# Mutating a minibinder against a bacterial lipocalin family protein

The target is a bacterial lipocalin family protein: MRSSLAVVRPGPSLVAALVAATLAACSASRPPAAPCPATPSTPAVTPAATPAAMPTAISPATLQGAWVVDLRGAPGDEPYTQPFVVEAVDETARSLRGSFYNSEISWSRFNTAWGKLVITFITSDGQGEYVHTATLEGDTLVGSSTAQHRNLLVPWTATRAP

The starting minibinder is: NEEEELLRALTEEERREFYETKRKLLRAIREAIRSGGSIESLEKVIMAEFAFDGLVKNLRREVRRRRAQ

This is the structural model for those sequences.
Amino acid sequence: MRSSLAVVRPGPSLVAALVAATLAACSASRPPAAPCPATPSTPAVTPAATPAAMPTAISPATLQGAWVVDLRGAPGDEPYTQPFVVEAVDETARSLRGSFYNSEISWSRFNTAWGKLVITFITSDGQGEYVHTATLEGDTLVGSSTAQHRNLLVPWTATRAP
Amino acid sequence: NEEEELLRALTEEERREFYETKRKLLRAIREAIRSGGSIESLEKVIMAEFAFDGLVKNLRREVRRRRAQ
């Protein structure tokens, strides 16, 4: 009877147990937030004094109007376009109303707090939701559309309609 | 049948919009066939179908609105 002895491999379990014990000991001994580098925070920072008057203020109202969304793959390809119409911008609610690809926007938000105009909005094809996001870069919206029920992610750009 | 009835109820401008959007869908389909079903071309078909279905839905709503006046 000649069977090769089945050598039990030391499993990853032994390694995992050893590592877990090491990590537990480490976590007991470490001060949690190593203080930020001891650069003295001379309170030379008047933090809120920075640009209360942001001269390059991003104006969400500029979203209002008609846009041409383009799915062409390369700049030399033929245009492949559909409408995106912003009928209203509510700066208090940080939302917009309108239609994208001829479907009514059911929910939206925009955000200007990070130095760019970023938008997100939702449409539906009746079977699921499309989530669209874009950032305004110069005069061009650079965005994408996702739809989980269609297994879809499509990038696009949009420029103002003539 | 339902499409024909809708088309009769549309204005001339609405019919142009219907046919223009339908041509974009047909173009996307032809490109998908030509490319052998590349991922990019199939994604464009999905988006073109979404745009066309959205338009048809809006046009039906407009016709109903006009009939209720």

Every structure here, and every gain, loss or lack of change in binding, is estimated by computation rather than measured.

## R27F+E43Y

What do two new aromatic side chains do? R27F+E43Y is predicted to diminish binding sharply. In the starting design, our first template, Arg27 hydrogen-bonds to the target's Pro79 backbone and rests on its Tyr80, while Glu43 lies against the target's Leu152 and Val154. The variant has no reliable pose, so its contacts are unknown.

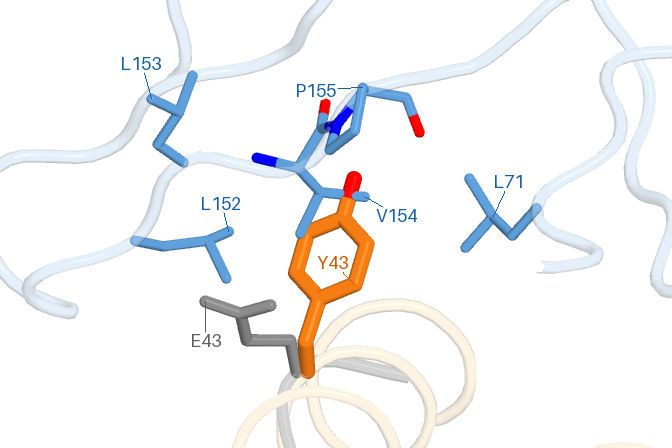
E43Y on the template's pose near target residues Leu152 to Pro155, with the old side chain gray, the new one orange and the target blue. Throughout, dashed lines are the polar contacts of just the one model drawn; the discussion ignores those that don't recur across predictions.

## E43Y

How does E43Y fare alone? It is predicted to bind much worse. Tyrosine might seem suited to the target's hydrophobic Leu152 and Val154, but no dependable pose emerges to explain the loss.

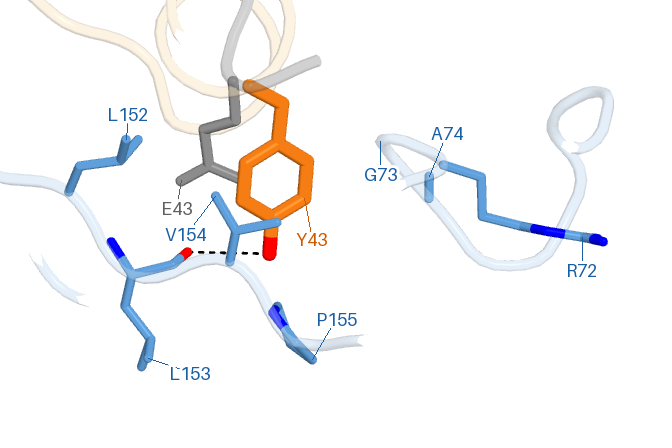
E43Y with target residues including Leu152, Leu153 and Val154.

## R27I+E40Q

What about trading two charges for neutral groups? Predicted binding falls steeply with R27I+E40Q. Ile27 keeps neither of arginine's contacts with the target's Pro79 and Tyr80, while Gln40, like Glu40, only grazes the target's Gly73. That points to position 27, though neither mutation is isolated.

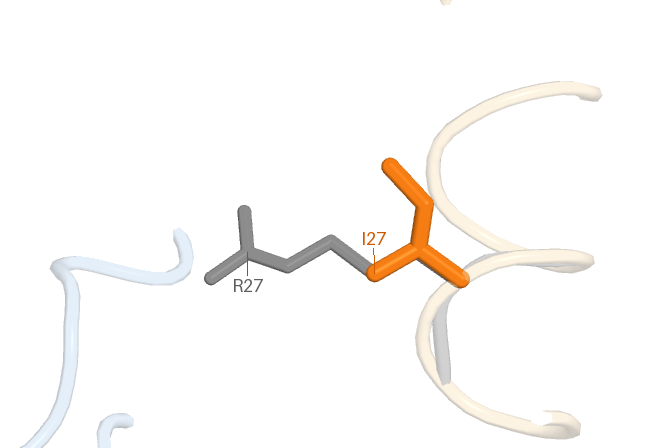
R27I, with no target residue close enough to draw.

## T21N+N58D

Can two polar positions take other polar residues? T21N+N58D is predicted to diminish binding greatly. Thr21 only brushes the target's Gln82, but Asn58 hydrogen-bonds to the backbone of its Asn102. Aspartate lacks asparagine's donor group, which could matter, but without a trustworthy pose the cause stays open.

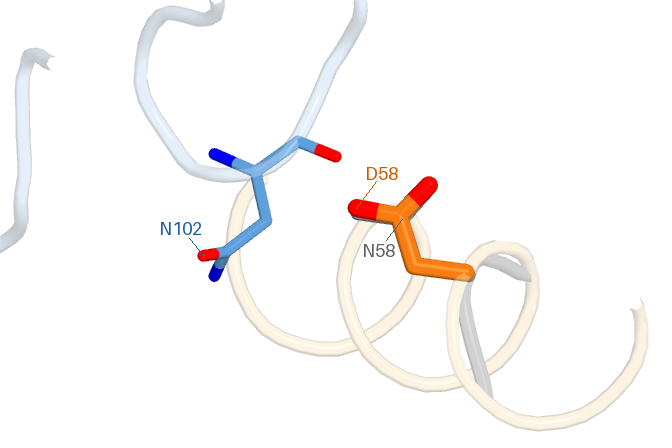
N58D on the template's pose, beside the target's Asn102.

## A28F+I46Y

Is there room for rings at two contact points? A28F+I46Y is predicted to bind far worse. Ala28 sits against the target's Tyr80, and Ile46 against its Arg150 and Leu152. Either ring might crowd its site, but the variant cannot be placed with confidence.

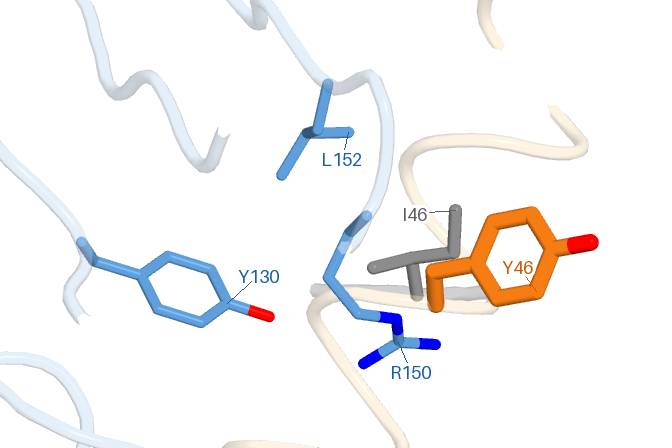
I46Y on the template's pose, near the target's Tyr130, Arg150 and Leu152.

## F50Y+E62R

What comes of an added hydroxyl and a reversed charge? F50Y+E62R is predicted to boost binding, and becomes the template. Tyr50, on the binder's third helix, keeps phenylalanine's packing against the target's Tyr101, Ser103, Asp125 and Tyr130, and adds a hydrogen bond to its Thr123. Position 62 has no consistent contact either way, and the binder's Asn58 loses its hydrogen bond. Tyrosine plausibly suits this partly polar site, although Arg62 may also contribute.

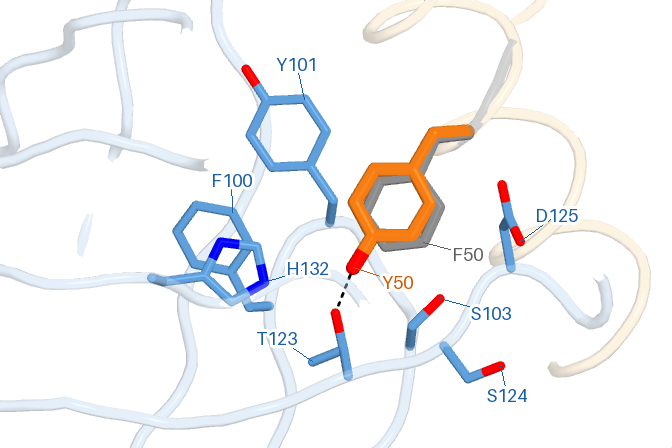
F50Y among target residues including Tyr101, Ser103, Thr123 and Asp125.

## T21E

What does glutamate do on the second helix? T21E is predicted to diminish binding markedly. Glu21 turns a glancing contact with the target's Gln82 into a hydrogen bond. However, the binder's Arg27 lets go of the target's Pro79 and Tyr80, and its Ala51 loses a backbone hydrogen bond to the target's Asn102. The new bond seems to cost more than it brings.

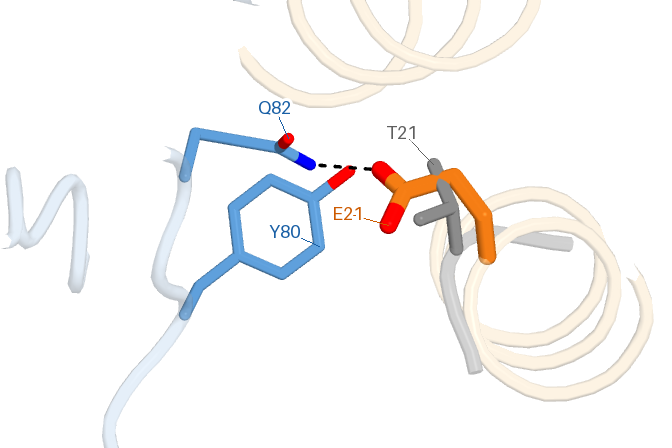
T21E beside the target's Tyr80 and Gln82.

## Y50M

Can a flexible side chain stand in for the ring? Y50M is predicted to bind worse. Met50 keeps the target's Tyr101 and Tyr130 and reaches its Phe100, but gives up Ser103, Asp125 and the bond to Thr123. The binder's Met47 also trades the target's Val154 for Tyr130 and Ser145. Methionine appears to serve only the aromatic part of the site.

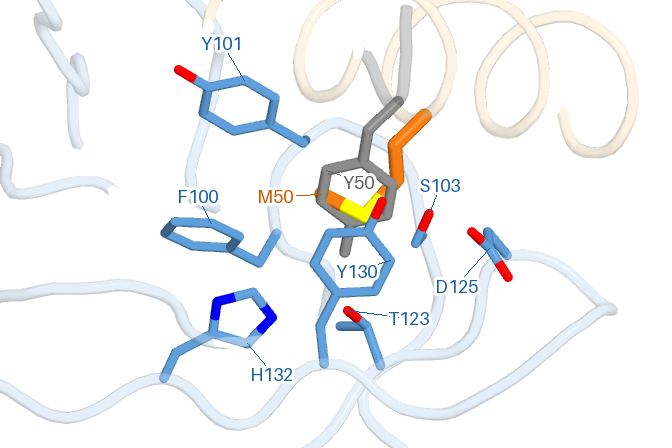
Y50M with target residues including Phe100, Tyr101, Thr123 and Tyr130.

## E40N+Y50G

What happens when two side chains shrink? The prediction for E40N+Y50G is much worse binding, with no credible pose. Glu40 hardly meets the target, whereas glycine removes all of Tyr50's side-chain packing and its hydrogen bond. That makes Y50G the likelier cause, though this step cannot separate the two.

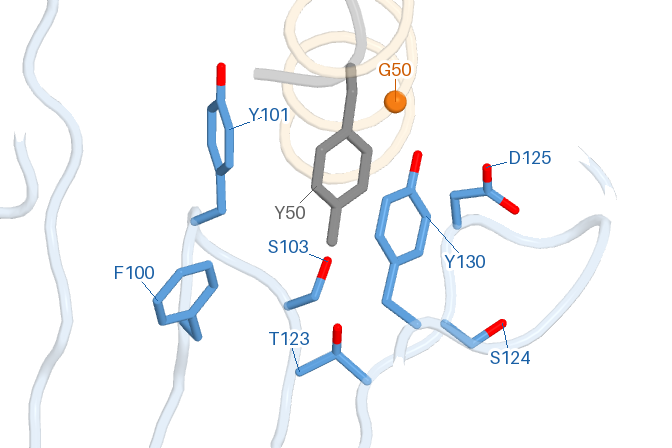
Y50G near target residues including Tyr101, Thr123 and Tyr130.

## I46W

Does tryptophan suit position 46? I46W is predicted to diminish binding severely. The indole may be too bulky for isoleucine's place against the target's Arg150 and Leu152, though the pose is too uncertain to show this.

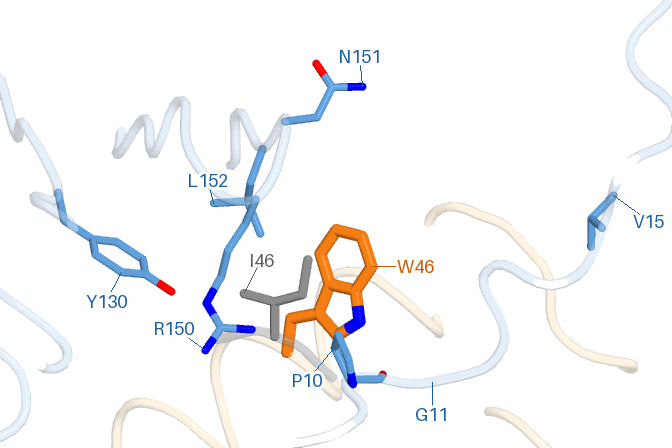
I46W with target residues including Tyr130, Arg150 and Leu152.

## E43Y with Tyr50 and Arg62

How does E43Y behave in the current template? Here it is predicted to boost binding, and it is carried forward. Tyr43 retains the target's Leu152 and Val154, adds Leu153 and hydrogen-bonds to the Asn151 backbone. A ring with a polar tip plausibly suits this hydrophobic strand with its accessible backbone.

The same mutation was strongly unfavorable in the starting design, so its predicted effect depends on F50Y+E62R. Perhaps Tyr50 steadies the helix in a position Tyr43 can use, but the contacts do not establish that.

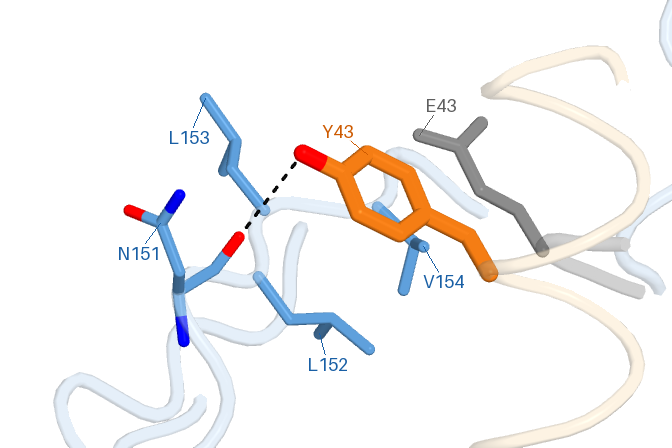
E43Y alongside the target's Asn151, Leu152, Leu153 and Val154.

## L42E

What if the neighboring leucine becomes charged? L42E is predicted to bind far worse. Leu42 rests on the target's Leu18, whereas Glu42 meets its Val19. A carboxylate is probably a poor partner for this hydrophobic stretch, and a salt bridge gained between the binder's Glu49 and the target's Arg150 does not compensate.

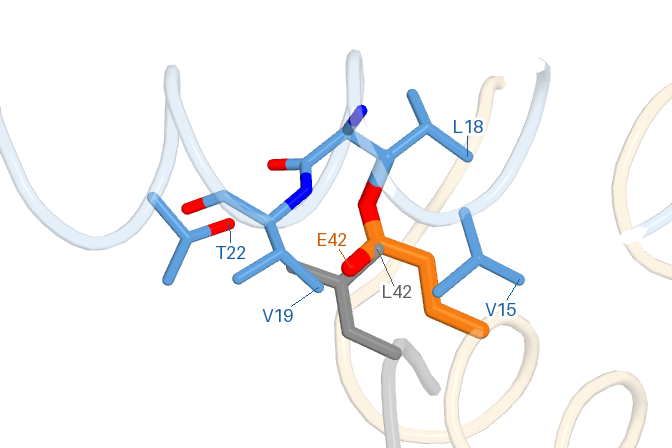
L42E near the target's Val15, Leu18, Val19 and Thr22.

## L55V

How much does one carbon matter? L55V brings a large predicted drop in binding and leaves no reliable pose. Leu55 leans on the target's Asn102. Valine is shorter and less comfortable in a helix, and either property could be responsible.

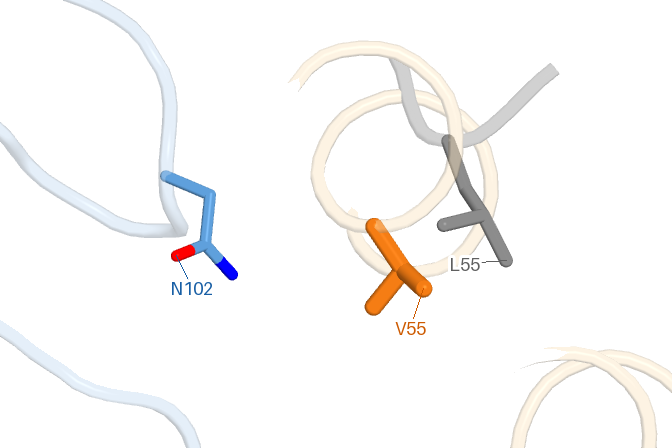
L55V beside the target's Asn102.

## R27W

Can tryptophan take arginine's place? R27W is predicted to diminish binding. In this template, Arg27 forms a salt bridge with the target's Glu78 as well as contacting its Pro79 and Tyr80. Trp27 holds none of these. Like isoleucine earlier, it lacks the long, positively charged arm that seems to suit this loop.

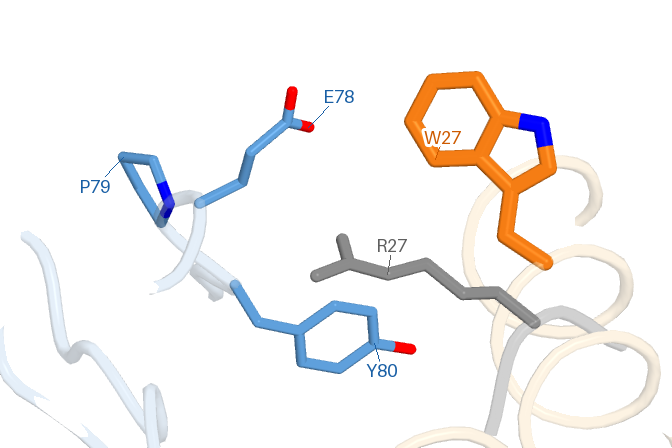
R27W with the target's Glu78, Pro79 and Tyr80.

## I29K

What about a residue with no regular target contact? I29K is predicted to bind much worse, and its pose is unresolved. Interface contacts do not explain this, but Ile29 may help hold the binder's own helices together.

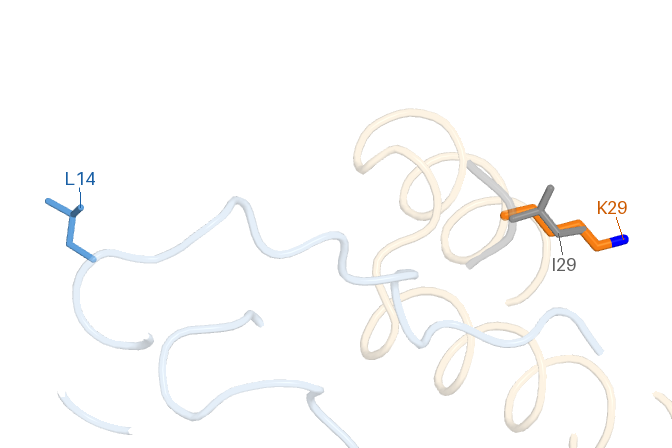
I29K near the target's Leu14.

## Y50F

What does removing just the hydroxyl do? Y50F is predicted to diminish binding sharply. Phe50 touches the same target residues but cannot hydrogen-bond to Thr123. The pose shifts, and the binder's Met47 picks up the target's Tyr130. The hydroxyl therefore seems to help position the binder. Methionine also lacks it yet cost less in an earlier template, so that bond alone does not set the size of the loss.

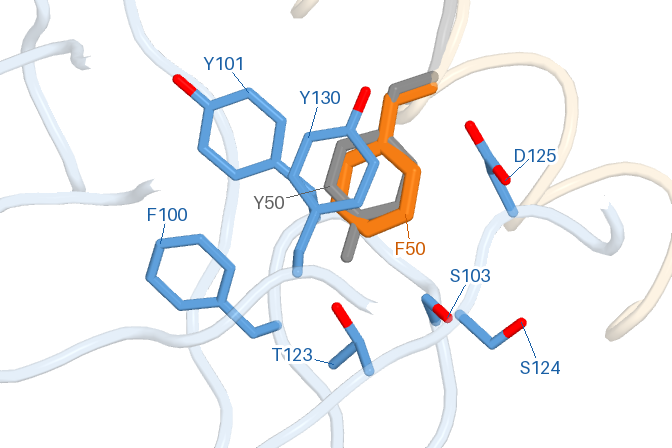
Y50F among target residues including Tyr101, Thr123, Asp125 and Tyr130.

## A48G

And removing a methyl group? A48G is predicted to bind better, and joins the template. Ala48 only skims the target's Tyr80, whereas the Gly48 backbone hydrogen-bonds to it. The binder's Lys44 gains packing and a backbone hydrogen bond with Tyr80 too, as Lys24 loses its backbone bond and Arg27 its packing there. Asn58 regains its bond to the target's Asn102. Glycine usually destabilizes helices, but here it may let Tyr80 settle closer.

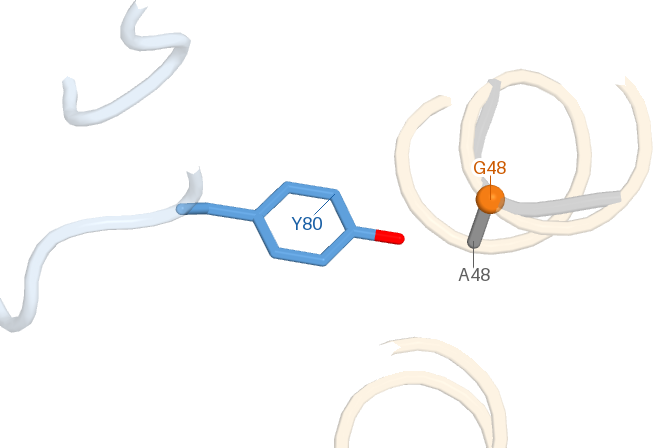
A48G beside the target's Tyr80.

## I46F

How does phenylalanine do at position 46? I46F is predicted to diminish binding substantially. Phe46 keeps the target's Leu152 but loses its Arg150. Together with the tryptophan and tyrosine variants, this suggests a site better shaped for a compact aliphatic side chain.

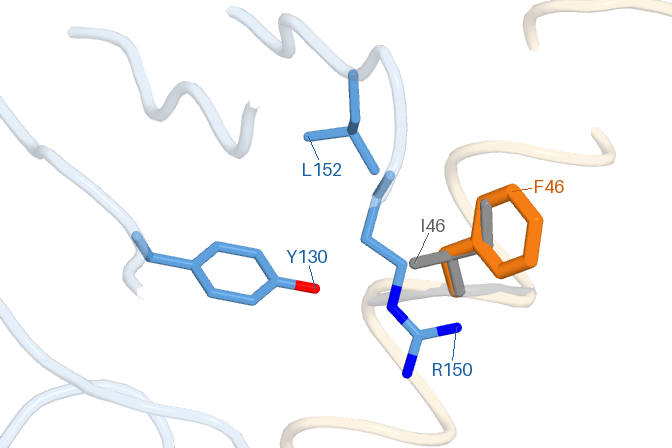
I46F near the target's Tyr130, Arg150 and Leu152.

## What this target wants

The best design carries E43Y+A48G+F50Y+E62R and is predicted to bind far better than the start: NEEEELLRALTEEERREFYETKRKLLRAIREAIRSGGSIESLYKVIMGEYAFDGLVKNLRRRVRRRRAQ

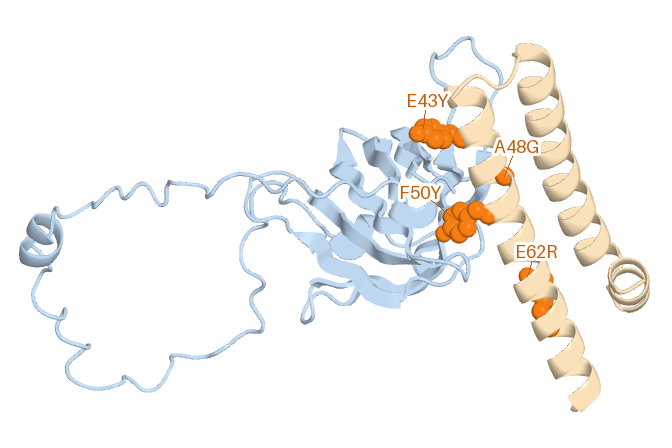
The final complex, with the target pale blue, the binder pale orange and the changed side chains as orange spheres.

The binder's third helix carries most of the modelled interface. The predictions favor tyrosine at 50, combining ring packing with a hydrogen bond to the target's Thr123. They favor tyrosine at 43 along target residues Asn151 to Val154, but only with F50Y+E62R in place; Arg62's own role is untested. Glycine is preferred to alanine at 48, facing the target's Tyr80, as are isoleucine at 46 and leucine at 42 and 55 over the replacements tried.

The binder's Met47 lies among hydrophobic target residues, Ala51 and Asn58 hydrogen-bond to the target's Asn102, Lys24 bonds to its Thr81, and Ala28 and Lys44 rest on its Tyr80. None of these was mutated alone.

The predictions disfavor rings at 46, charge at 42, lysine at 29, glutamate at 21 and any tested replacement of Tyr50. They also disfavored hydrophobic replacements of Arg27, although it makes no steady contact in the final model. Here a new hydrogen bond is worth judging by the contacts it displaces, and a mutation by the template that receives it.